The target is the human cytomegalovirus chemokine vCXCL1: MRLIFGALIISLTYMYYYEVHGTELRCKCLDGKKLPPKTIMLGNFWFHRESGGPRCNNNEYFLYLGGGKKHGPGVCLSPHHPFSKWLDKRNDNRWYNVNVTRQPERGPGKITVTLVGLKE

The starting nanobody, numbered sequentially along its chain: EVQLLESGGGEVQPGGSLRLSCAASGFTFDSYAMSWYRQAPGKQREWVSEINESGLLFYAESVKGRFTISRDNAKNTLYLQMSSLRAEDTAVYYCAKTSDSKSSRNADHWGQGTLVTVKP

All structures and effects on binding described here were computed, and none was measured in a laboratory.

## Mutant 1: position 58

With binder phenylalanine 58 changed to methionine, the predicted hold on the target loosened greatly. Phe58, in CDR2, had rested against target Trp86 and Val113, whereas the mutant could not be placed reliably. A flexible chain may substitute poorly for a flat ring there.

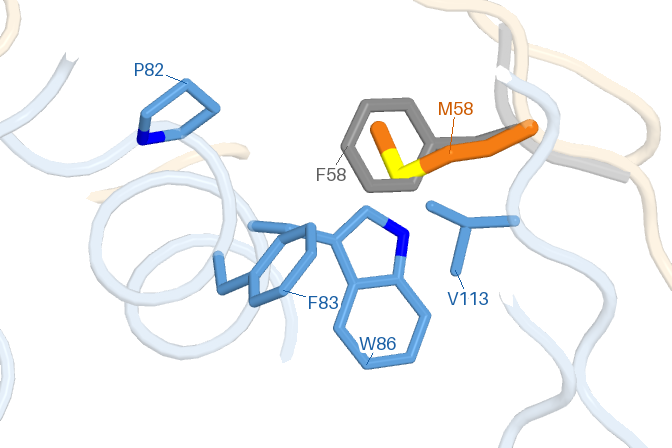
Phenylalanine 58 to methionine, overlaid on the earlier pose near target Trp86 and Val113, with the old side chain gray, the new orange and the target blue. Each close-up shows one of several predicted models, with close polar atoms joined by dashes; the discussion ignores those that don't recur across predictions.

## Mutant 2: positions 53 and 59

Judged against the working design, glutamate 53 to aspartate with tyrosine 59 to proline gave much weaker predicted binding. No dependable complex emerged. Glu53 had formed a salt bridge with target Lys85, and Tyr59 backbone hydrogen bonds with target Val113 and Leu115. Proline lacks an amide hydrogen and could disrupt that pairing, though neither edit was isolated.

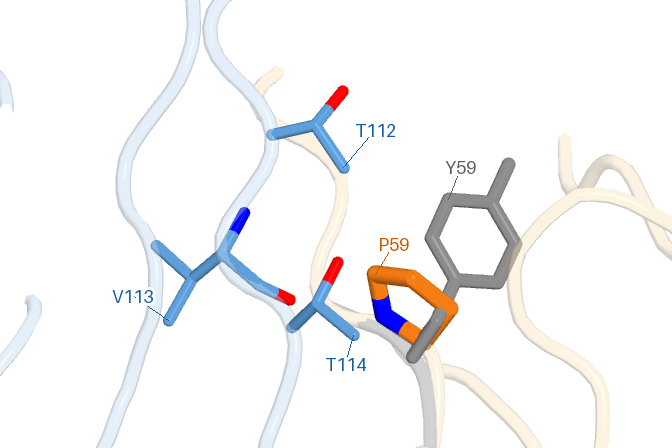
Tyrosine 59 to proline, overlaid on the earlier pose beside target Thr112, Val113 and Thr114.

## Mutant 3: positions 58 and 105

Next came phenylalanine 58 to tyrosine with arginine 105 to histidine, predicted to be far looser than the working design. The binder's placement became uncertain. Phe58 had touched target Trp86 and Val113, while Arg105 in CDR3 had no consistent partner, but either edit could have contributed.

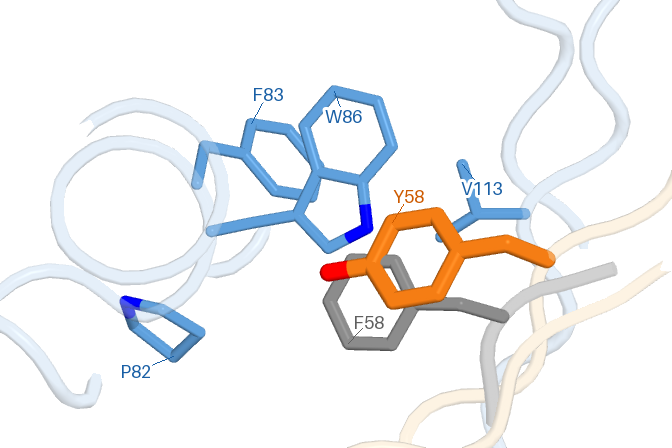
Phenylalanine 58 to tyrosine near target Pro82, Trp86 and Val113.

## Mutant 4: position 54

Serine 54 to tyrosine left predicted binding basically where it was. Ser54 in CDR2 had made no lasting contact, and the larger ring only grazed target Pro82 and Lys85, apparently too lightly to matter. The edit was not kept.

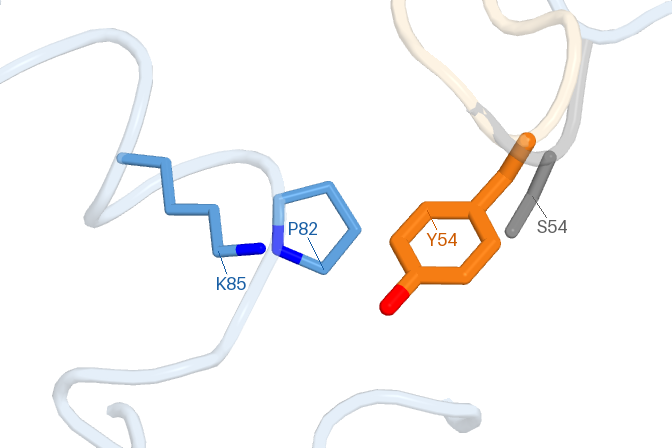
Serine 54 to tyrosine beside target Pro82 and Lys85.

## Mutant 5: position 104

With serine 104 changed to tyrosine, the modelled hold loosened. Ser104 in CDR3 had brushed target Asp88, and Tyr104 made a backbone hydrogen bond to target Asn91. These contacts did not explain the loss, and the starting sequence remained the working design.

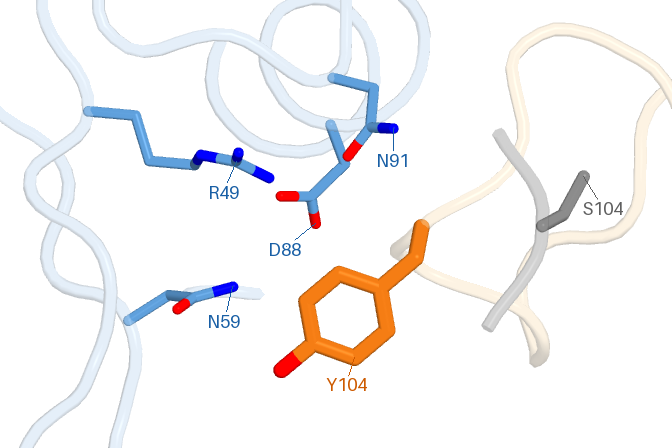
Serine 104 to tyrosine near target Asp88 and Asn91.

## Mutant 6: position 57

Compared with the working design, leucine 57 to glutamate conferred greatly improved predicted binding. Leu57 in CDR2 had lain against target Lys110 and Thr112. Glu57 formed salt bridges with target Arg106 and Lys110, keeping the Thr112 contact and the backbone bond to target Val113, though not the one to Ile111. A carboxylate probably suited these basic loop residues better than a hydrocarbon did.

Elsewhere, binder Glu50 gained a salt bridge to target Arg90, Lys102 met target Asp88, and Asn106 formed a backbone bond with target Lys89. This mutant became the working design.

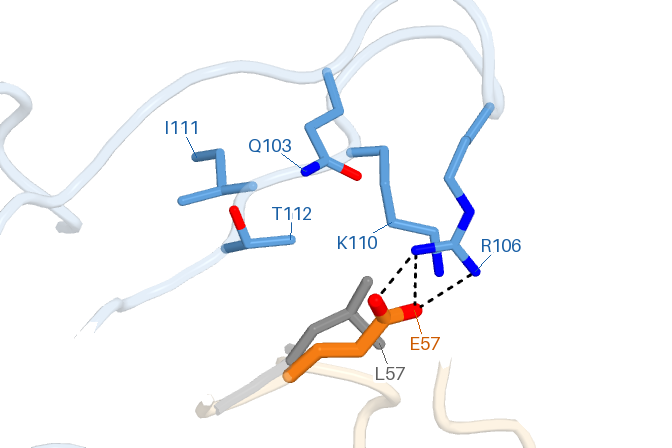
Leucine 57 to glutamate beside target Arg106, Lys110 and Thr112.

## Mutant 7: positions 52 and 102

Asparagine 52 to tryptophan with lysine 102 to tyrosine was predicted to bind far more loosely. Asn52 had skimmed target Pro82, and Lys102 had leaned on target Asp88. The mutant had no trustworthy pose, so crowding by the bulky rings remained only a guess.

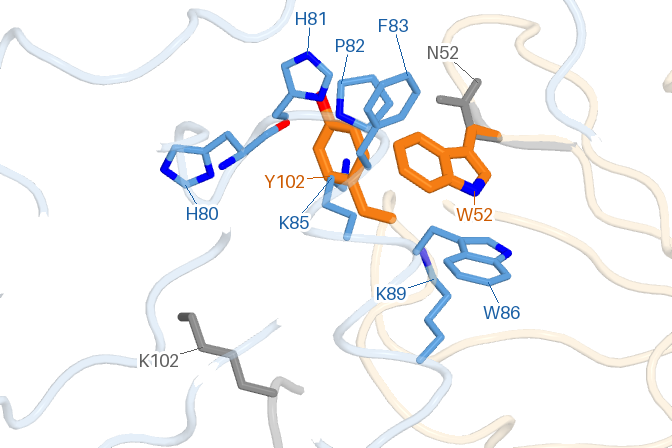
Asparagine 52 to tryptophan and lysine 102 to tyrosine, overlaid on the earlier pose near target Pro82, Lys85 and Lys89.

## Mutant 8: positions 53 and 58

Glutamate 53 to alanine with phenylalanine 58 to isoleucine pushed predicted binding sharply downward. No convincing complex formed. Alanine could not keep the salt bridge to target Lys85, and branched isoleucine may have fitted poorly where the ring had met target Phe83, Trp86 and Val113.

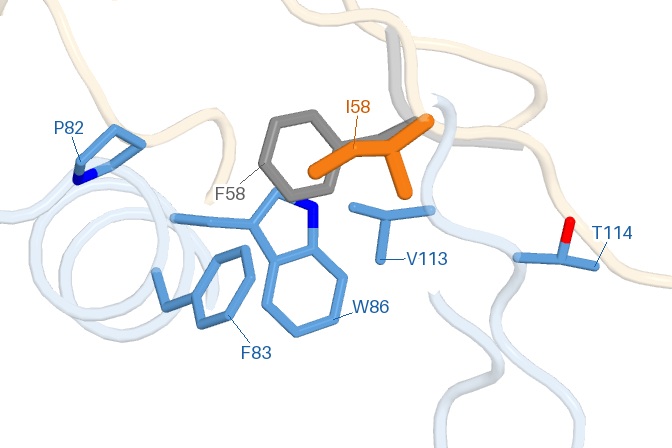
Phenylalanine 58 to isoleucine, overlaid on the earlier pose near target Phe83, Trp86 and Val113.

## Mutant 9: positions 57 and 106

Given glutamate 57 to leucine and asparagine 106 to arginine, the computed hold loosened greatly. Leu57 gave up the salt bridges to target Arg106 and Lys110. The binder's new Arg106 only brushed target Lys89, where asparagine had bonded to the backbone. Binder Lys102 also shifted from target Asp88 to His80.

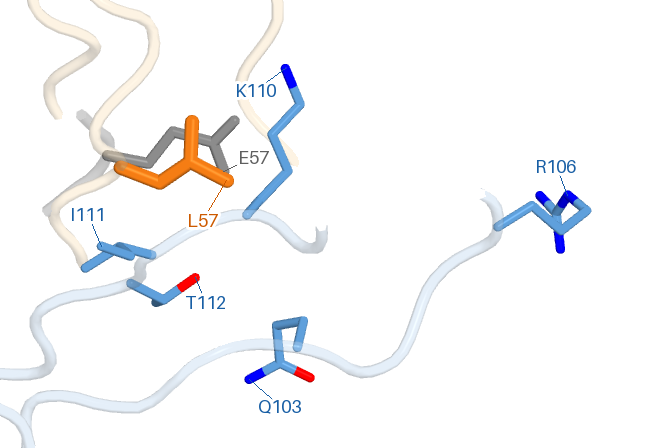
Glutamate 57 to leucine beside target Arg106 and Lys110.

## Mutant 10: positions 57 and 103

Judged against the working design, glutamate 57 to leucine with serine 103 to arginine greatly diminished predicted binding. The bridges to target Arg106 and Lys110 vanished again, and binder Arg103 found no regular partner. Binder Tyr37 gained a hydrogen bond to target Arg90, but Asn106 lost its bond to target Lys89. Both edits made the binder more positive, plausibly a poor match for this basic surface.

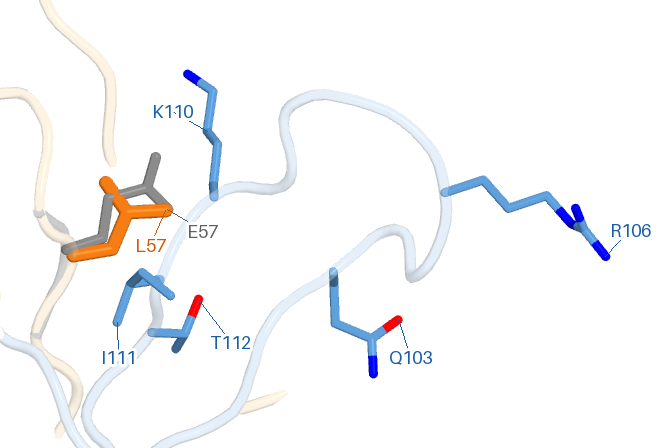
Glutamate 57 to leucine near target Lys110, Ile111 and Thr112.

## Mutant 11: positions 57 and 59

Next was glutamate 57 to aspartate with tyrosine 59 to phenylalanine, expected to be far looser. The pose was unresolved. Shorter aspartate might not reach target Arg106 and Lys110, while phenylalanine removed a hydroxyl from the ring beside target Thr112. The two effects could not be separated.

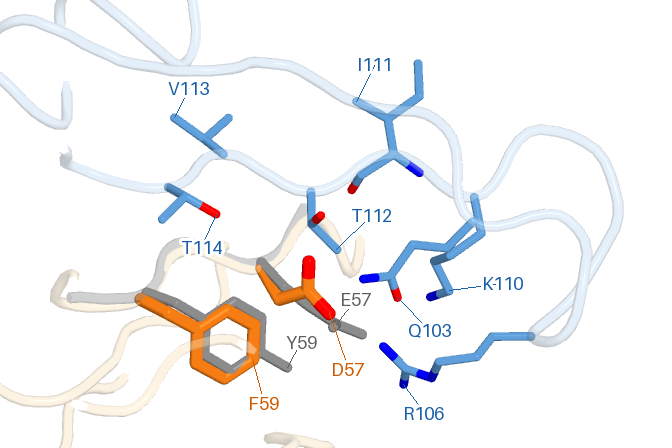
Glutamate 57 to aspartate and tyrosine 59 to phenylalanine, overlaid on the earlier pose near target Arg106, Lys110 and Thr112.

## Mutant 12: position 58

Phenylalanine 58 to tyrosine, made alone, moved predicted binding downward. The ring still met target Trp86 and Val113, and gained a hydrogen bond to the backbone of target Pro82. However, binder Trp47, Leu56 and Lys102 lost contact with target Trp86, Pro82 and Asp88, respectively. Accommodating the hydroxyl may have disturbed the surrounding fit in this design.

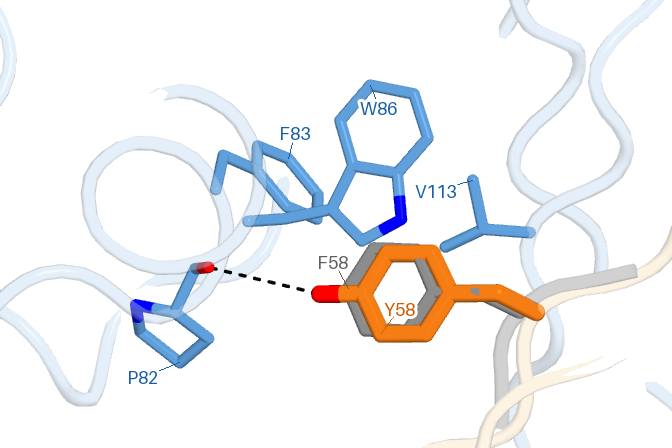
Phenylalanine 58 to tyrosine beside target Pro82, Phe83 and Trp86.

## Mutant 13: positions 50 and 101

With glutamate 50 to lysine and serine 101 to arginine present, the predicted hold slackened greatly. Glu50 had bridged target Lys89 and Arg90. The binder now sat differently, with Lys50 against target Gly53, Pro54 and Asn57, while binder position 101 remained without a stable contact. Repulsion from the basic helix was a plausible cause.

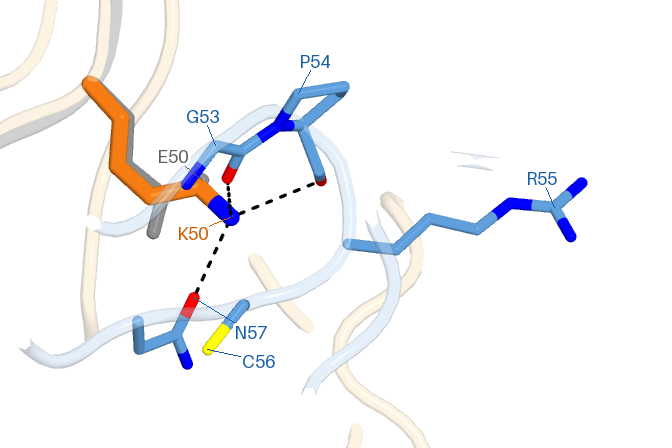
Glutamate 50 to lysine near target Gly53, Pro54 and Asn57, with the old binder overlaid on the new pose.

## Mutant 14: positions 33 and 58

Relative to the working design, alanine 33 to glycine with phenylalanine 58 to glutamate gave much poorer modelled binding. No reliable placement was found. Ala33 in CDR1 had only grazed target Lys89. Glycine may have loosened that loop, and a charge would probably be costly to bury against target Phe83, Trp86 and Val113.

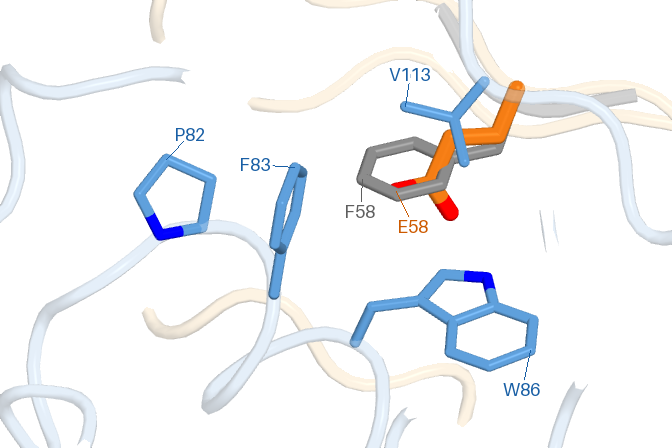
Phenylalanine 58 to glutamate, overlaid on the earlier pose near target Phe83, Trp86 and Val113.

## Mutant 15: positions 98 and 106

Threonine 98 to histidine with asparagine 106 to glycine, both in CDR3, was predicted to bind more tightly. His98 rested on target Lys89 as threonine had. Gly106 lost the backbone bond to that lysine and the contact with target Arg90. Binder Glu50 also lost its bridge to target Lys89, and Lys102 its packing against target Asp88. The contacts did not account for the gain. Both edits entered the working design.

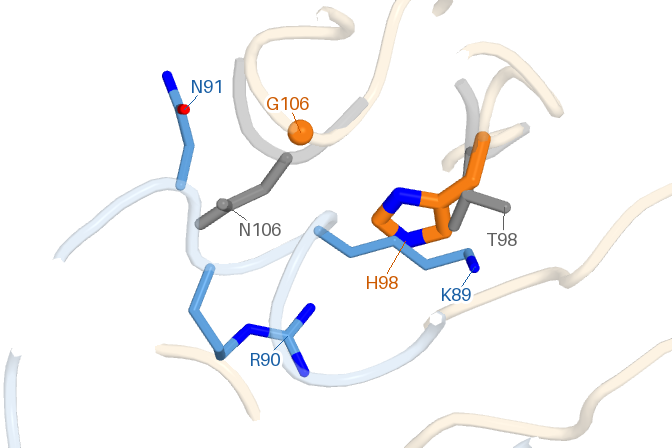
Threonine 98 to histidine and asparagine 106 to glycine near target Lys89, Arg90 and Asn91.

## Mutant 16: position 57

Glutamate 57 to isoleucine pushed computed binding downward. Ile57 touched target Lys110 and kept the backbone bond to target Val113, but could form no salt bridges. Binder Lys64 lost its hydrogen bond to target Thr112, although Glu50 regained its bridge to target Lys89. This single edit again suggested that charge mattered at position 57.

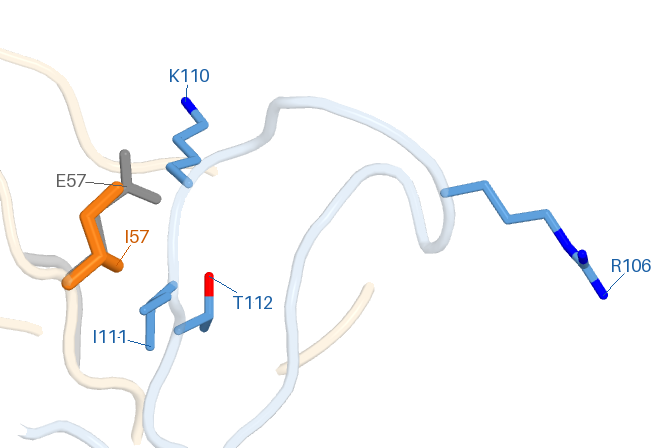
Glutamate 57 to isoleucine beside target Arg106 and Lys110.

## Mutant 17: positions 58 and 104

Given phenylalanine 58 to tyrosine and serine 104 to glycine, the predicted hold stayed about the same. Tyr58 remained against target Trp86 and Val113 and bonded to the backbone of target Pro82. Gly104 made a backbone hydrogen bond to target Asn91. The extra bonds brought no evident benefit, and neither edit was kept.

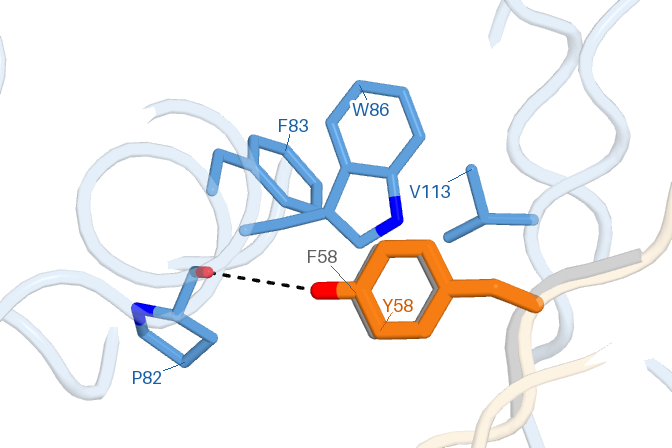
Phenylalanine 58 to tyrosine near target Pro82 and Trp86.

## Mutant 18: positions 58 and 102

Judged against the working design, phenylalanine 58 to tyrosine with lysine 102 to serine conferred no clear change in predicted binding. Tyr58 made the same contacts as in the previous mutant, while Ser102 gave up only glancing contacts with target Arg49 and Asp88. The working design was unchanged.

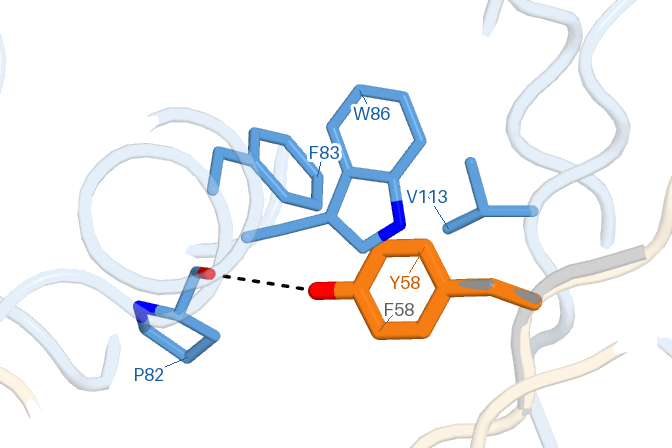
Phenylalanine 58 to tyrosine beside target Pro82, Trp86 and Val113.

## Mutant 19: positions 50 and 59

Glutamate 50 to methionine with tyrosine 59 to histidine was expected to bind far more loosely, and was discarded. The complex could not be modelled with confidence. Methionine removed the charge paired with target Arg90, and histidine put a smaller, more polar ring beside target Thr112. Either could have mattered.

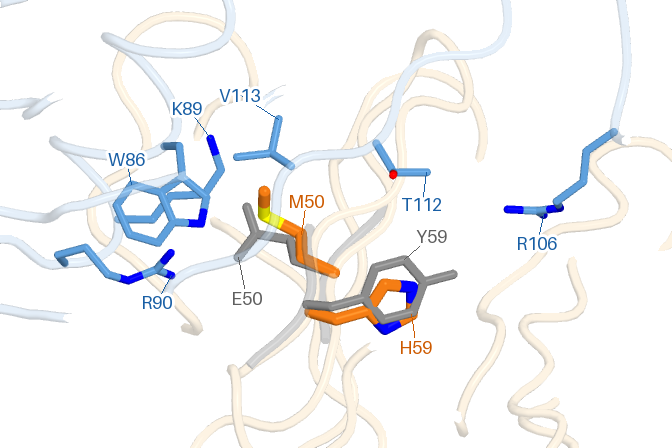
Glutamate 50 to methionine and tyrosine 59 to histidine, overlaid on the earlier pose near target Arg90, Thr112 and Val113.

## What the predictions favored

The best design, predicted to bind far better than the start, carried leucine 57 to glutamate, threonine 98 to histidine and asparagine 106 to glycine: EVQLLESGGGEVQPGGSLRLSCAASGFTFDSYAMSWYRQAPGKQREWVSEINESGLEFYAESVKGRFTISRDNAKNTLYLQMSSLRAEDTAVYYCAKHSDSKSSRGADHWGQGTLVTVKP

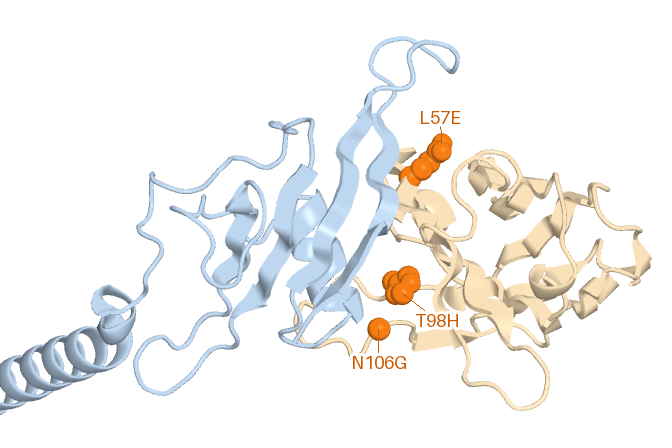
The final complex, with the target pale blue, the binder pale orange and the side chains differing from the start as orange spheres.

The predictions favored a binder whose residues 57, 59 and 61 paired through their backbones with the target strand at Val113 and Leu115. The clearest gain came from glutamate at 57, facing target Arg106 and Lys110. Position 58 suited an aromatic ring against target Trp86 and Val113, with tyrosine at best matching phenylalanine. Binder Glu50 and Glu53 met the target helix at Arg90 and Lys85, and Tyr59 lay on target Thr112, though these three were edited only in pairs. His98 and Gly106 were favored as a combination.

The predictions argued against hydrophobic residues at 57. Less directly, through paired edits, they also disfavored removing the acids at 50 and 53 or replacing Tyr59. Every mutant lacking an aromatic ring at 58 was predicted to bind far worse.